# Fitting a minibinder to the aromatic surface of MsrA

How does a small protein cover a patch of aromatic rings while satisfying the acidic and polar groups among them? That is the problem posed by this site on peptide methionine sulfoxide reductase MsrA from Sphingobacterium. All structures and outcomes here are computed, and none has been confirmed by experiment.

Target sequence: MKNRLHHFLTLVLGLTVFAACGQPAQGSKDSGQLSVSVQELPERAAGAIDTAIFGAGCFWCVEAQFASLKGVKSVVSGYSGGKKANPTYSQVSSGRSGHAEVIQVLYDTAAISYDELLEAFFLSHDPTQLDRQGNDIGPQYRSIIFAHSKDQYNKSLYYIDKLNAADVYKSKIVTAVEPFKAFYKAEDYHQEYYAKNGQEAYCVYVIKPKMEKFQKVFKDKLK

Starting 65-residue binder: DDEEDKKVLSLKQKLKFFLKAKDKEEAKKMKEKLEKALEKAKFKKFRKPKKIRKQIMALMEKADE

Computed backbone of the complex, before any changes:
């Protein structure tokens, strides 16, 4: 299954090199509040450095994966999607805050595209698991994209539509795509977790195999 | 097949975090979840499963103060 995902993402990347913004058949619910919020987004990034925010389960692993990519300037673990400002890890871990564990990726648009970041995102986790990622149960572990521009929003929907149409996964993708509103940095303990804790059993037995698989696919894109 | 092992490892790191943060309430909650997950864990891929269990028990003991 992972090999099929890799081959399909490579094909989709080749198509997007033509600079065509995907035109997904967005559902009717974006005609309401989401449509208003999306309409307020800028068309595209204002400068050479752009921001992407992804939730894909526990942010310790996702942070390490994205930090390994050429063109990524920084990756910061944090929280987004809930109403409470400056939440603590305890509050988010309750599953009642509305926040997801996310990473904030600052990237050089000349060195890595949002399309390549979306490929990394869908490779990093199982996007068919509602309000969980593996044994990490709760809405804080949900698959979600917070878009900073209409370009990011439309591309995210395009990739979801294409991956679903190709039956890459056993179930439909449940990744939410929402307009960005706020990002809150997680406690210092969580930052660069894999780099600082590489000998911990969680890092050796959980994160490292995911990193090896990710890096095998993206070996030409690694720092 | 190793999902319970991974759950134990995730809970172990969360317990370690809350102990360092001196958050006794969350540490107690993590200890309780960790005890349940540990009953199901087999650690089949681990080189030293007794060592990892000993480390976990030591963390849970700290949660009891």
């Amino acid at each position: 299954m992972k090999n099929r995902l890799h081959h399909f993402l490579t094909l989709v990347l080749g198509l997007t090199v033509f600079a065509a913004c995907g035109q997904p058949a967005q559902g009717s619910k974006d005609s309401g509040q989401l449509s208003v919020s999306v309409q307020e987004l800028p068309e595209r990034a204002a400068g050479a450095i752009d921001t992407a925010i992804f939730g894909a389960g526990c942010f310790w692993c996702v942070e390490a994966q994205f930090a390994s990519l050429k063109g990524v300037k920084s990756v910061v673990s944090g929280y987004s999607g809930g109403k409470k400002a400056n939440p603590t890890y305890s509050q988010v871990s309750s599953g009642r805050s509305g926040h997801a564990e996310v990473i904030q990726v600052l990237y050089d648009t000349a060195a890595i595209s949002y399309d390549e970041l979306l490929e990394a995102f869908f490779l990093s986790h199982d996007p068919t698991q509602l309000d969980r990622q593996g044994n990490d149960i709760g809405p804080q572990y949900r698959s979600i994209i917070f878009a900073h521009s209409k370009d990011q929003y439309n591309k995210s929907l395009y990739y979801i539509d294409k991956l679903n149409a190709a039956d890459v996964y056993k179930s439909k993708i449940v990744t939410a795509v929402e307009p960005f509103k706020a990002f809150y940095k997680a406690e210092d303990y969580h930052q660069e977790y894999y780099a600082k804790n590489g000998q911990e059993a969680y890092c050796v037995y959980v994160i490292k195999p995911k990193m090896e698989k990710f890096q095998k696919v993206f070996k030409d894109k690694l720092k | 097949d190793d999902e319970e092992d991974k759950k134990v490892l995730s809970l172990k790191q969360k317990l370690k975090f809350f102990l360092k943060a001196k958050d006794k309430e969350e540490a107690k909650k993590m200890k309780e979840k960790l005890e349940k997950a540990l009953e199901k864990a087999k650690f089949k891929k681990f080189r030293k499963p007794k060592k990892i269990r000993k480390q976990i028990m030591a963390l849970m003991e700290k949660a009891d103060e």

The binder's first helix supplies most of the starting contacts. Each mutant is compared with the parent sequence, the best design so far, and all mutations are in the binder.

## E3F and E4K

Q: In helix 1, E3 hydrogen-bonds to target N135, while E4 has no steady partner. What do E3F and E4K do?

A: The mutant ranks lower and has no reliable pose. Phenylalanine's inability to form side-chain hydrogen bonds may contribute, as may the charge reversal next door.

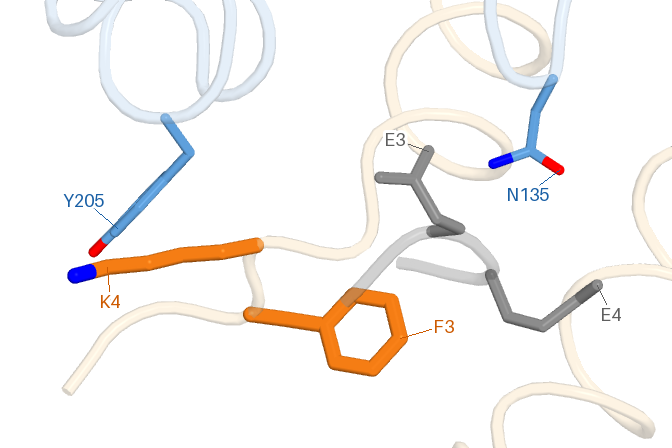
E3F and E4K on the parent's pose near target N135 and Y205, with old side chains gray, new ones orange and target residues blue. The close-ups each come from a single predicted structure, whose polar contacts are dashed; the discussion ignores those that don't recur across predictions.

## K7L and F46L

Q: K7 in helix 1 rests against target N135, and loop residue F46 against target Y205. How do K7L and F46L fare?

A: Predicted binding is improved, making this the parent sequence. Both leucines keep those contacts, although binder S10 loses its hydrogen bond to target D136. The contacts leave the gain unexplained.

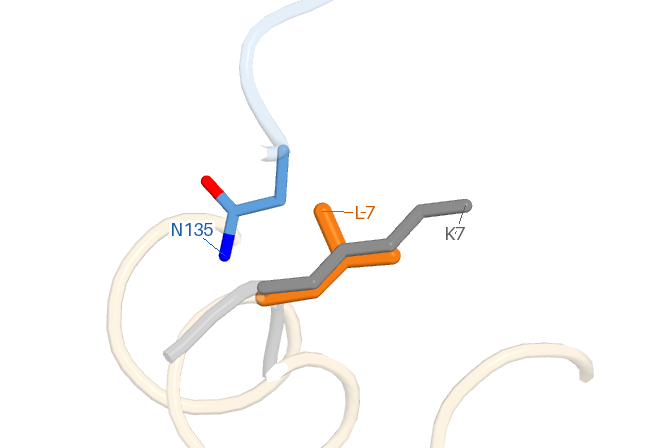
K7L beside target N135.

## F18H and L46A

Q: F18 in helix 1 lies against target Y89 and S90, and binder L46 against target Y205. What follows from F18H and L46A?

A: The mutant ranks far worse, with its placement uncertain. Both mutations remove hydrophobic surface, which probably weakens packing against the tyrosines.

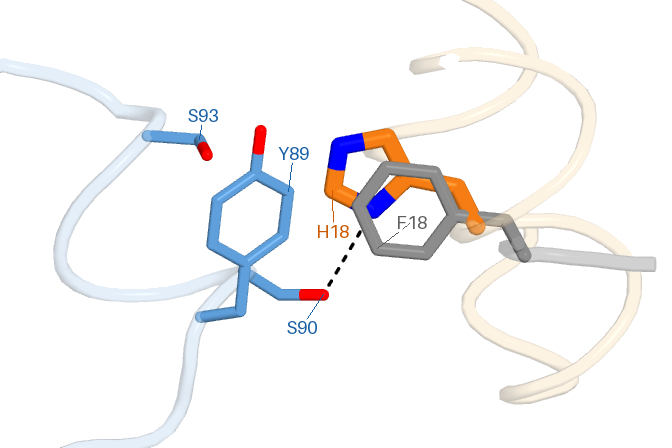
F18H with target Y89, S90 and S93.

## Q13A

Q: Midway along helix 1, Q13 touches target W60 and Y202 and hydrogen-bonds to target Y193. What does Q13A do?

A: The modelled interaction gets stronger, and Q13A is kept. Alanine still touches W60, binder S10 regains its bond to target D136, and binder K20 meets target Y189. A smaller side chain may let the helix settle better, outweighing the lost hydrogen bond.

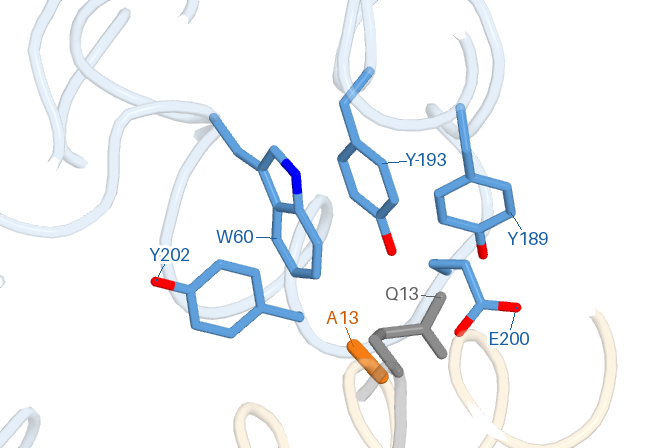
Q13A among target W60, Y189, Y193, E200 and Y202.

## S10D and K14N

Q: In helix 1, S10 hydrogen-bonds to target D136 and touches target Y202. Binder K14 forms a salt bridge with D136 and a hydrogen bond with target Y141. What about S10D with K14N?

A: Predicted binding is greatly reduced, and no dependable pose emerges. Adding a negative charge near D136 while removing a positive one likely creates repulsion.

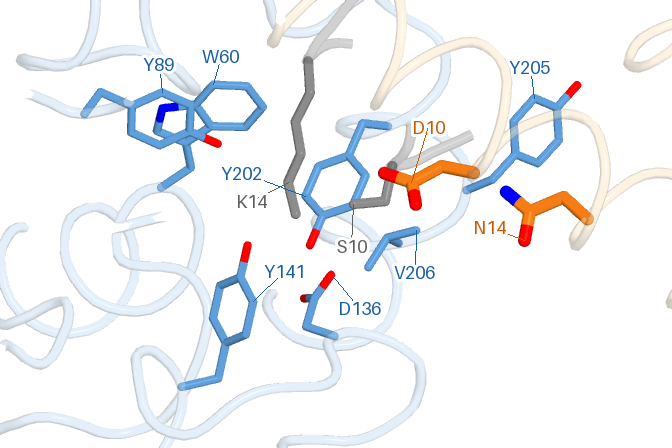
S10D and K14N with target W60, Y89, D136, Y141, Y202, Y205 and V206.

## E4V and K6L

Q: Early in helix 1, E4 lacks a steady contact and K6 leans on target V206. How does the more hydrophobic pair E4V and K6L compare?

A: It ranks far lower and cannot be placed with confidence. Lysine may suit this spot better than branched leucine, but neither mutation is isolated.

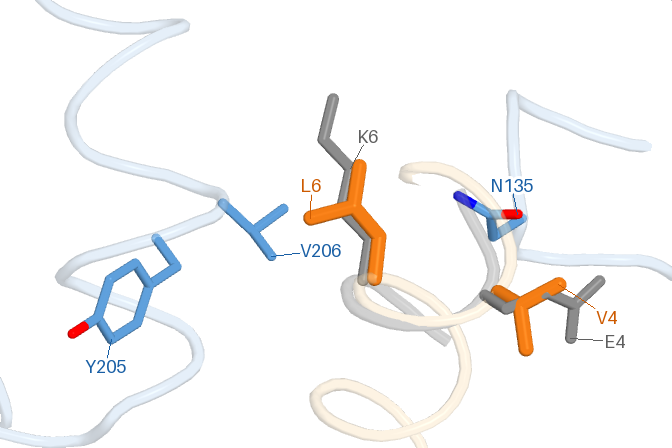
K6L and E4V near target N135, Y205 and V206.

## F17W

Q: F17 in helix 1 nestles against target Y89, Y189 and H190. What happens when F17W enlarges the ring system?

A: The modelled interaction gets much weaker. Tryptophan keeps those neighbours and also reaches target E187, so extra contact need not mean a better fit. The space probably suits phenylalanine's size and shape.

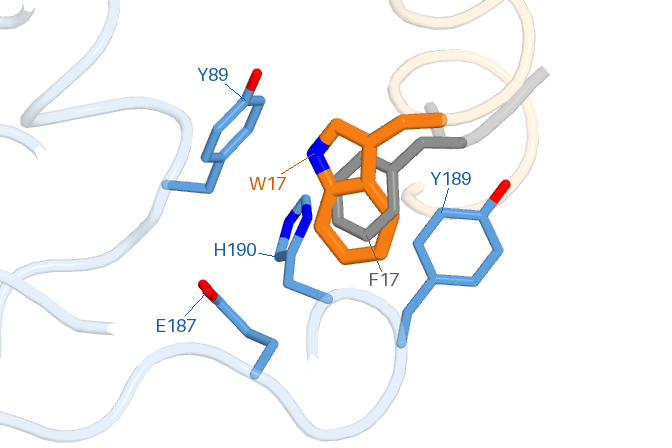
F17W with target Y89, E187, Y189 and H190.

## K14E

Q: K14E reverses the charge of the helix 1 lysine that bonds to target D136 and Y141. What is its effect alone?

A: The mutant is far inferior by the score, with no trustworthy pose. Glutamate cannot replace the salt bridge and probably repels D136.

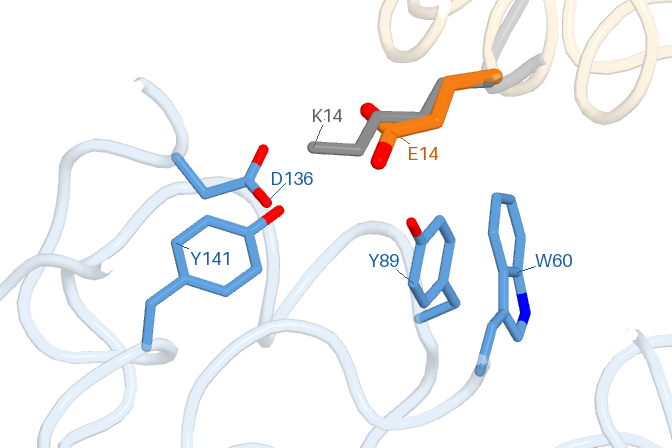
K14E on the parent's pose, with target W60, Y89, D136 and Y141.

## E4G and K6R

Q: E4G changes the unpartnered glutamate in helix 1, while K6R keeps a positive charge against target V206. Where does this mutant rank?

A: It ranks lower. Arginine still touches V206 and glycine gains no partner, so the contacts offer no explanation. Glycine's flexibility might destabilize the helix.

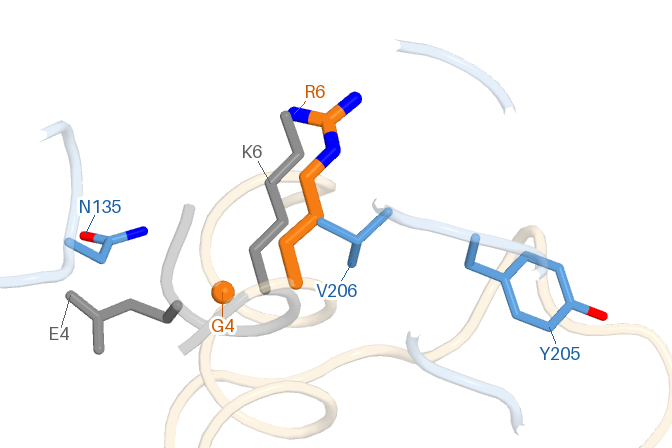
K6R and E4G near target N135, Y205 and V206.

## F18Y and E26Q

Q: Binder F18 sits against target Y89 and S90, and E26 in helix 2 grazes that serine. What do F18Y and E26Q bring?

A: Predicted binding is sharply reduced. The pose shifts: Q26 hydrogen-bonds to S90, Y18 keeps only Y89, and binder S10 loses its bond to target D136. The added hydroxyl may be hard to accommodate, though E26Q could also drive the shift.

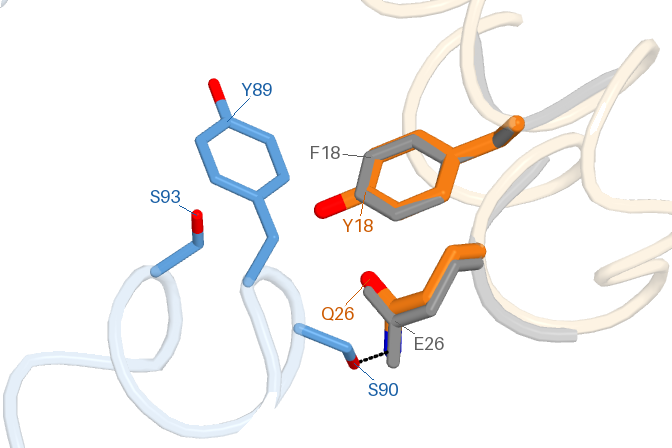
F18Y and E26Q with target Y89, S90 and S93.

## E26M and M30Y

Q: In helix 2, E26 only brushes target S90, and M30 has no steady contact. What comes of E26M and M30Y?

A: The mutant ranks higher and becomes the parent sequence. M26 settles against target S93, which Y30 skims, although binder K29 now lies near the like-charged target R96. Methionine's packing plausibly helps, but the credit belongs to the pair.

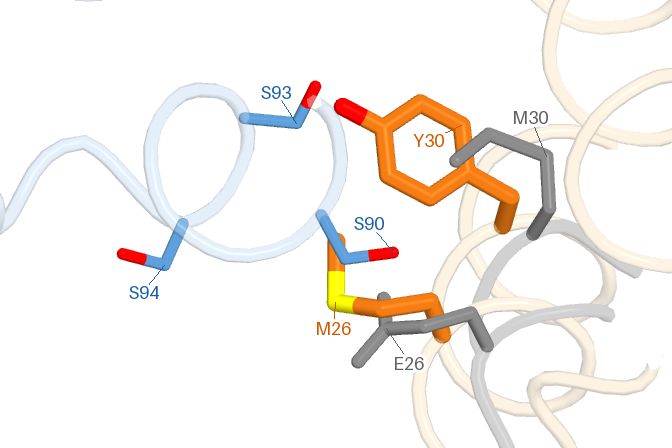
E26M and M30Y beside target S90, S93 and S94.

## A13V and L46I

Q: Binder A13 now touches target W60 and Y202, while binder L46 meets target Y205. How do the beta-branched replacements A13V and L46I perform?

A: They rank worse. Both keep their contacts, but binder K12 loses its salt bridge to target E200. Valine's extra bulk may disturb how the helix sits, though isoleucine could contribute.

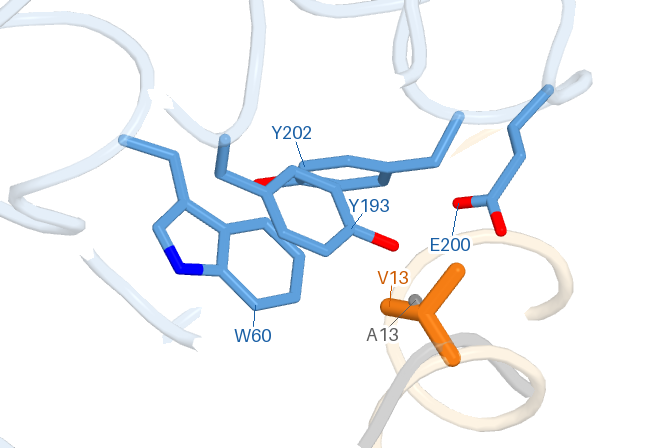
A13V among target W60, Y193, E200 and Y202.

## K12E and Y30E

Q: K12 in helix 1 pairs with target E200, and Y30 in helix 2 lightly touches target S93. What happens with K12E and Y30E?

A: Predicted binding is essentially unchanged, and the parent sequence stays. Neither glutamate holds a steady contact, suggesting that this salt bridge and the tyrosine's light touch add little.

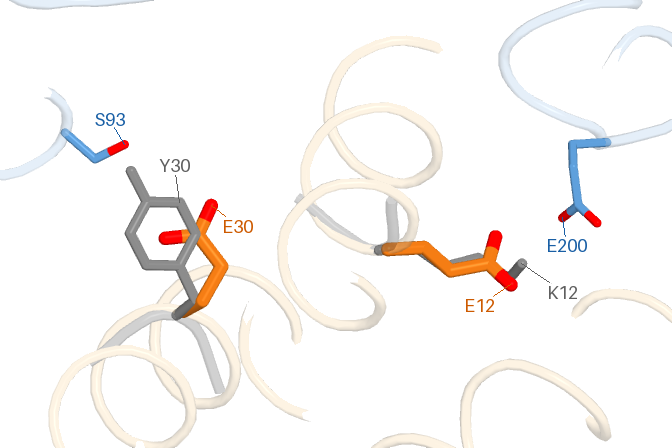
K12E and Y30E with target S93 and E200.

## L46V and Q55E

Q: Loop residue L46 rests on target Y205, while Q55 in helix 3 has no regular target partner. What do L46V and Q55E change?

A: The mutant is superior by the score, and both mutations carry forward. Valine keeps the Y205 contact and E55 gains none, so the contacts do not reveal the cause.

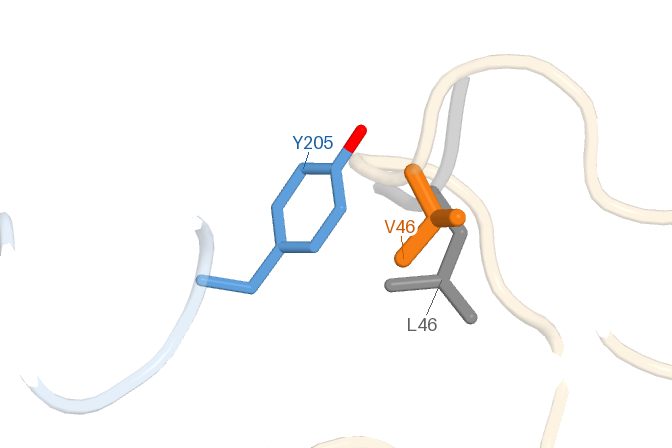
L46V beside target Y205.

## D23E and R47Q

Q: In the binder's loops, D23 hydrogen-bonds to target S90, and R47 has a backbone hydrogen bond with target Y205. How do D23E and R47Q fare?

A: The modelled interaction gets far weaker. E23 still bonds to S90 and binder L9 gains target V206, but binder Q47 and V46 both lose Y205, and the K12 salt bridge goes. Release of the loop from Y205 is a plausible cause.

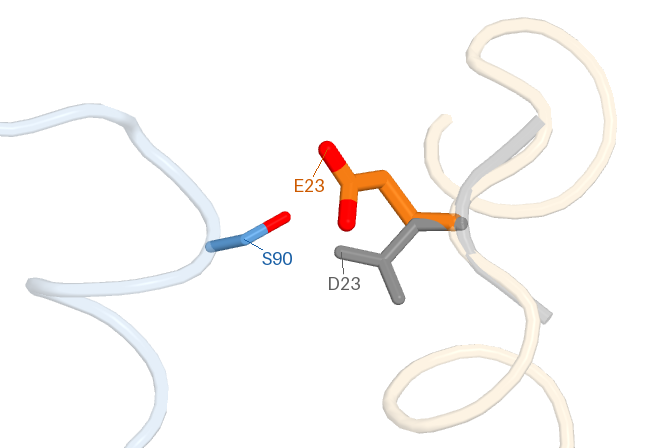
D23E beside target S90.

## L7T and R47Y

Q: L7 in helix 1 touches target N135, and loop residue R47 bonds to target Y205. What is the effect of L7T with R47Y?

A: The mutant ranks much lower, and its pose is unresolved. Threonine favors helices less than leucine does, and tyrosine may unsettle the loop. Either could be responsible.

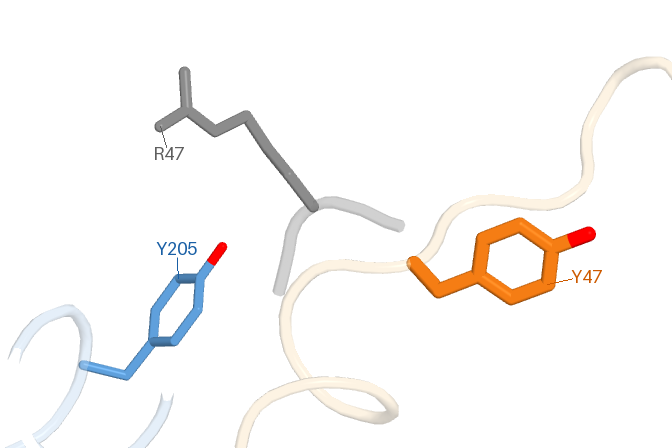
R47Y on the parent's pose beside target Y205.

## A13M and M26E

Q: Binder A13 faces target W60 and Y202, and binder M26 lies on target S93. What happens with A13M and the reversion M26E?

A: Predicted binding is heavily reduced. M13 keeps both aromatic neighbours, but E26 merely grazes target S90, binder K14 loses contact with W60, and binder K12 loses its salt bridge. Crowding at position 13 may compound the lost helix 2 packing.

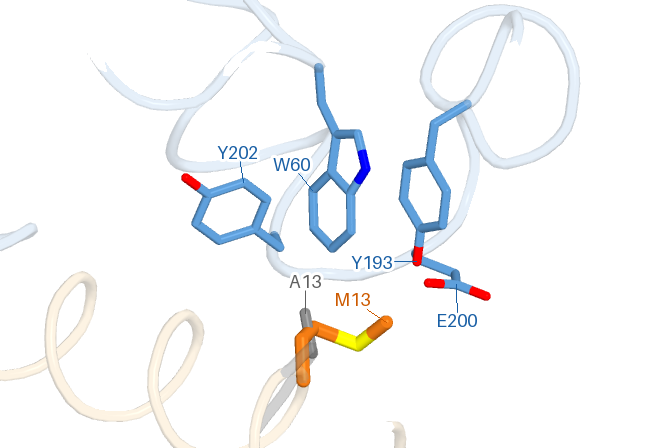
A13M among target W60, Y193, E200 and Y202.

## L7V and K29H

Q: L7 in helix 1 contacts target N135, while K29 in helix 2 just reaches target S94. Where do L7V and K29H leave the design?

A: It ranks far worse. V7 retains N135, H29 has no steady partner, and binder L9 loses target Y202. Beta-branched valine may, like threonine, suit this helix poorly, although neither is tested alone.

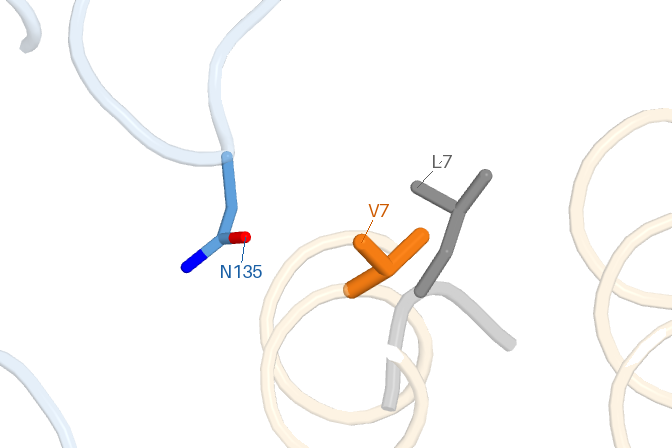
L7V beside target N135, with the parent laid onto the mutant's pose.

## The resulting design

The best design carries K7L, Q13A, E26M, M30Y, F46V (by way of leucine) and Q55E. It ranks far better than the start, and its interface is predicted with confidence.

Final sequence: DDEEDKLVLSLKAKLKFFLKAKDKEMAKKYKEKLEKALEKAKFKKVRKPKKIRKEIMALMEKADE

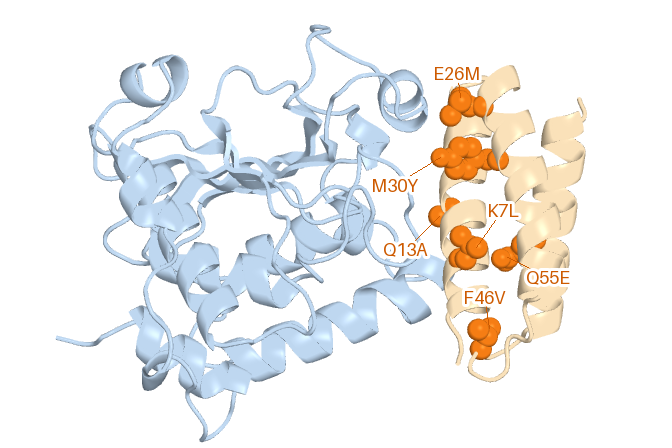
The final complex, with the target pale blue, the binder pale orange and side chains that differ from the start as orange spheres.

## What this target wants from a binder

The predictions favor an interface carried by helix 1, and single mutations give the clearest guidance. Binder position 13 does best with a small alanine against target W60 and Y202. Position 14 favors lysine beside target D136 and Y141, and position 17 prefers phenylalanine to tryptophan against target Y89, Y189 and H190.

Paired mutations give more tentative support to leucine at binder position 7, serine at 10, phenylalanine at 18 and methionine at 26. They also favor a modest aliphatic residue at 46, with R47 alongside, holding the loop against target Y205. The salt bridge from binder K12 appears dispensable.

The predictions argue against acidic side chains facing target D136, extra bulk at binder positions 13 and 17, more polar rings at 18, and probably glycine or beta-branched residues early in helix 1.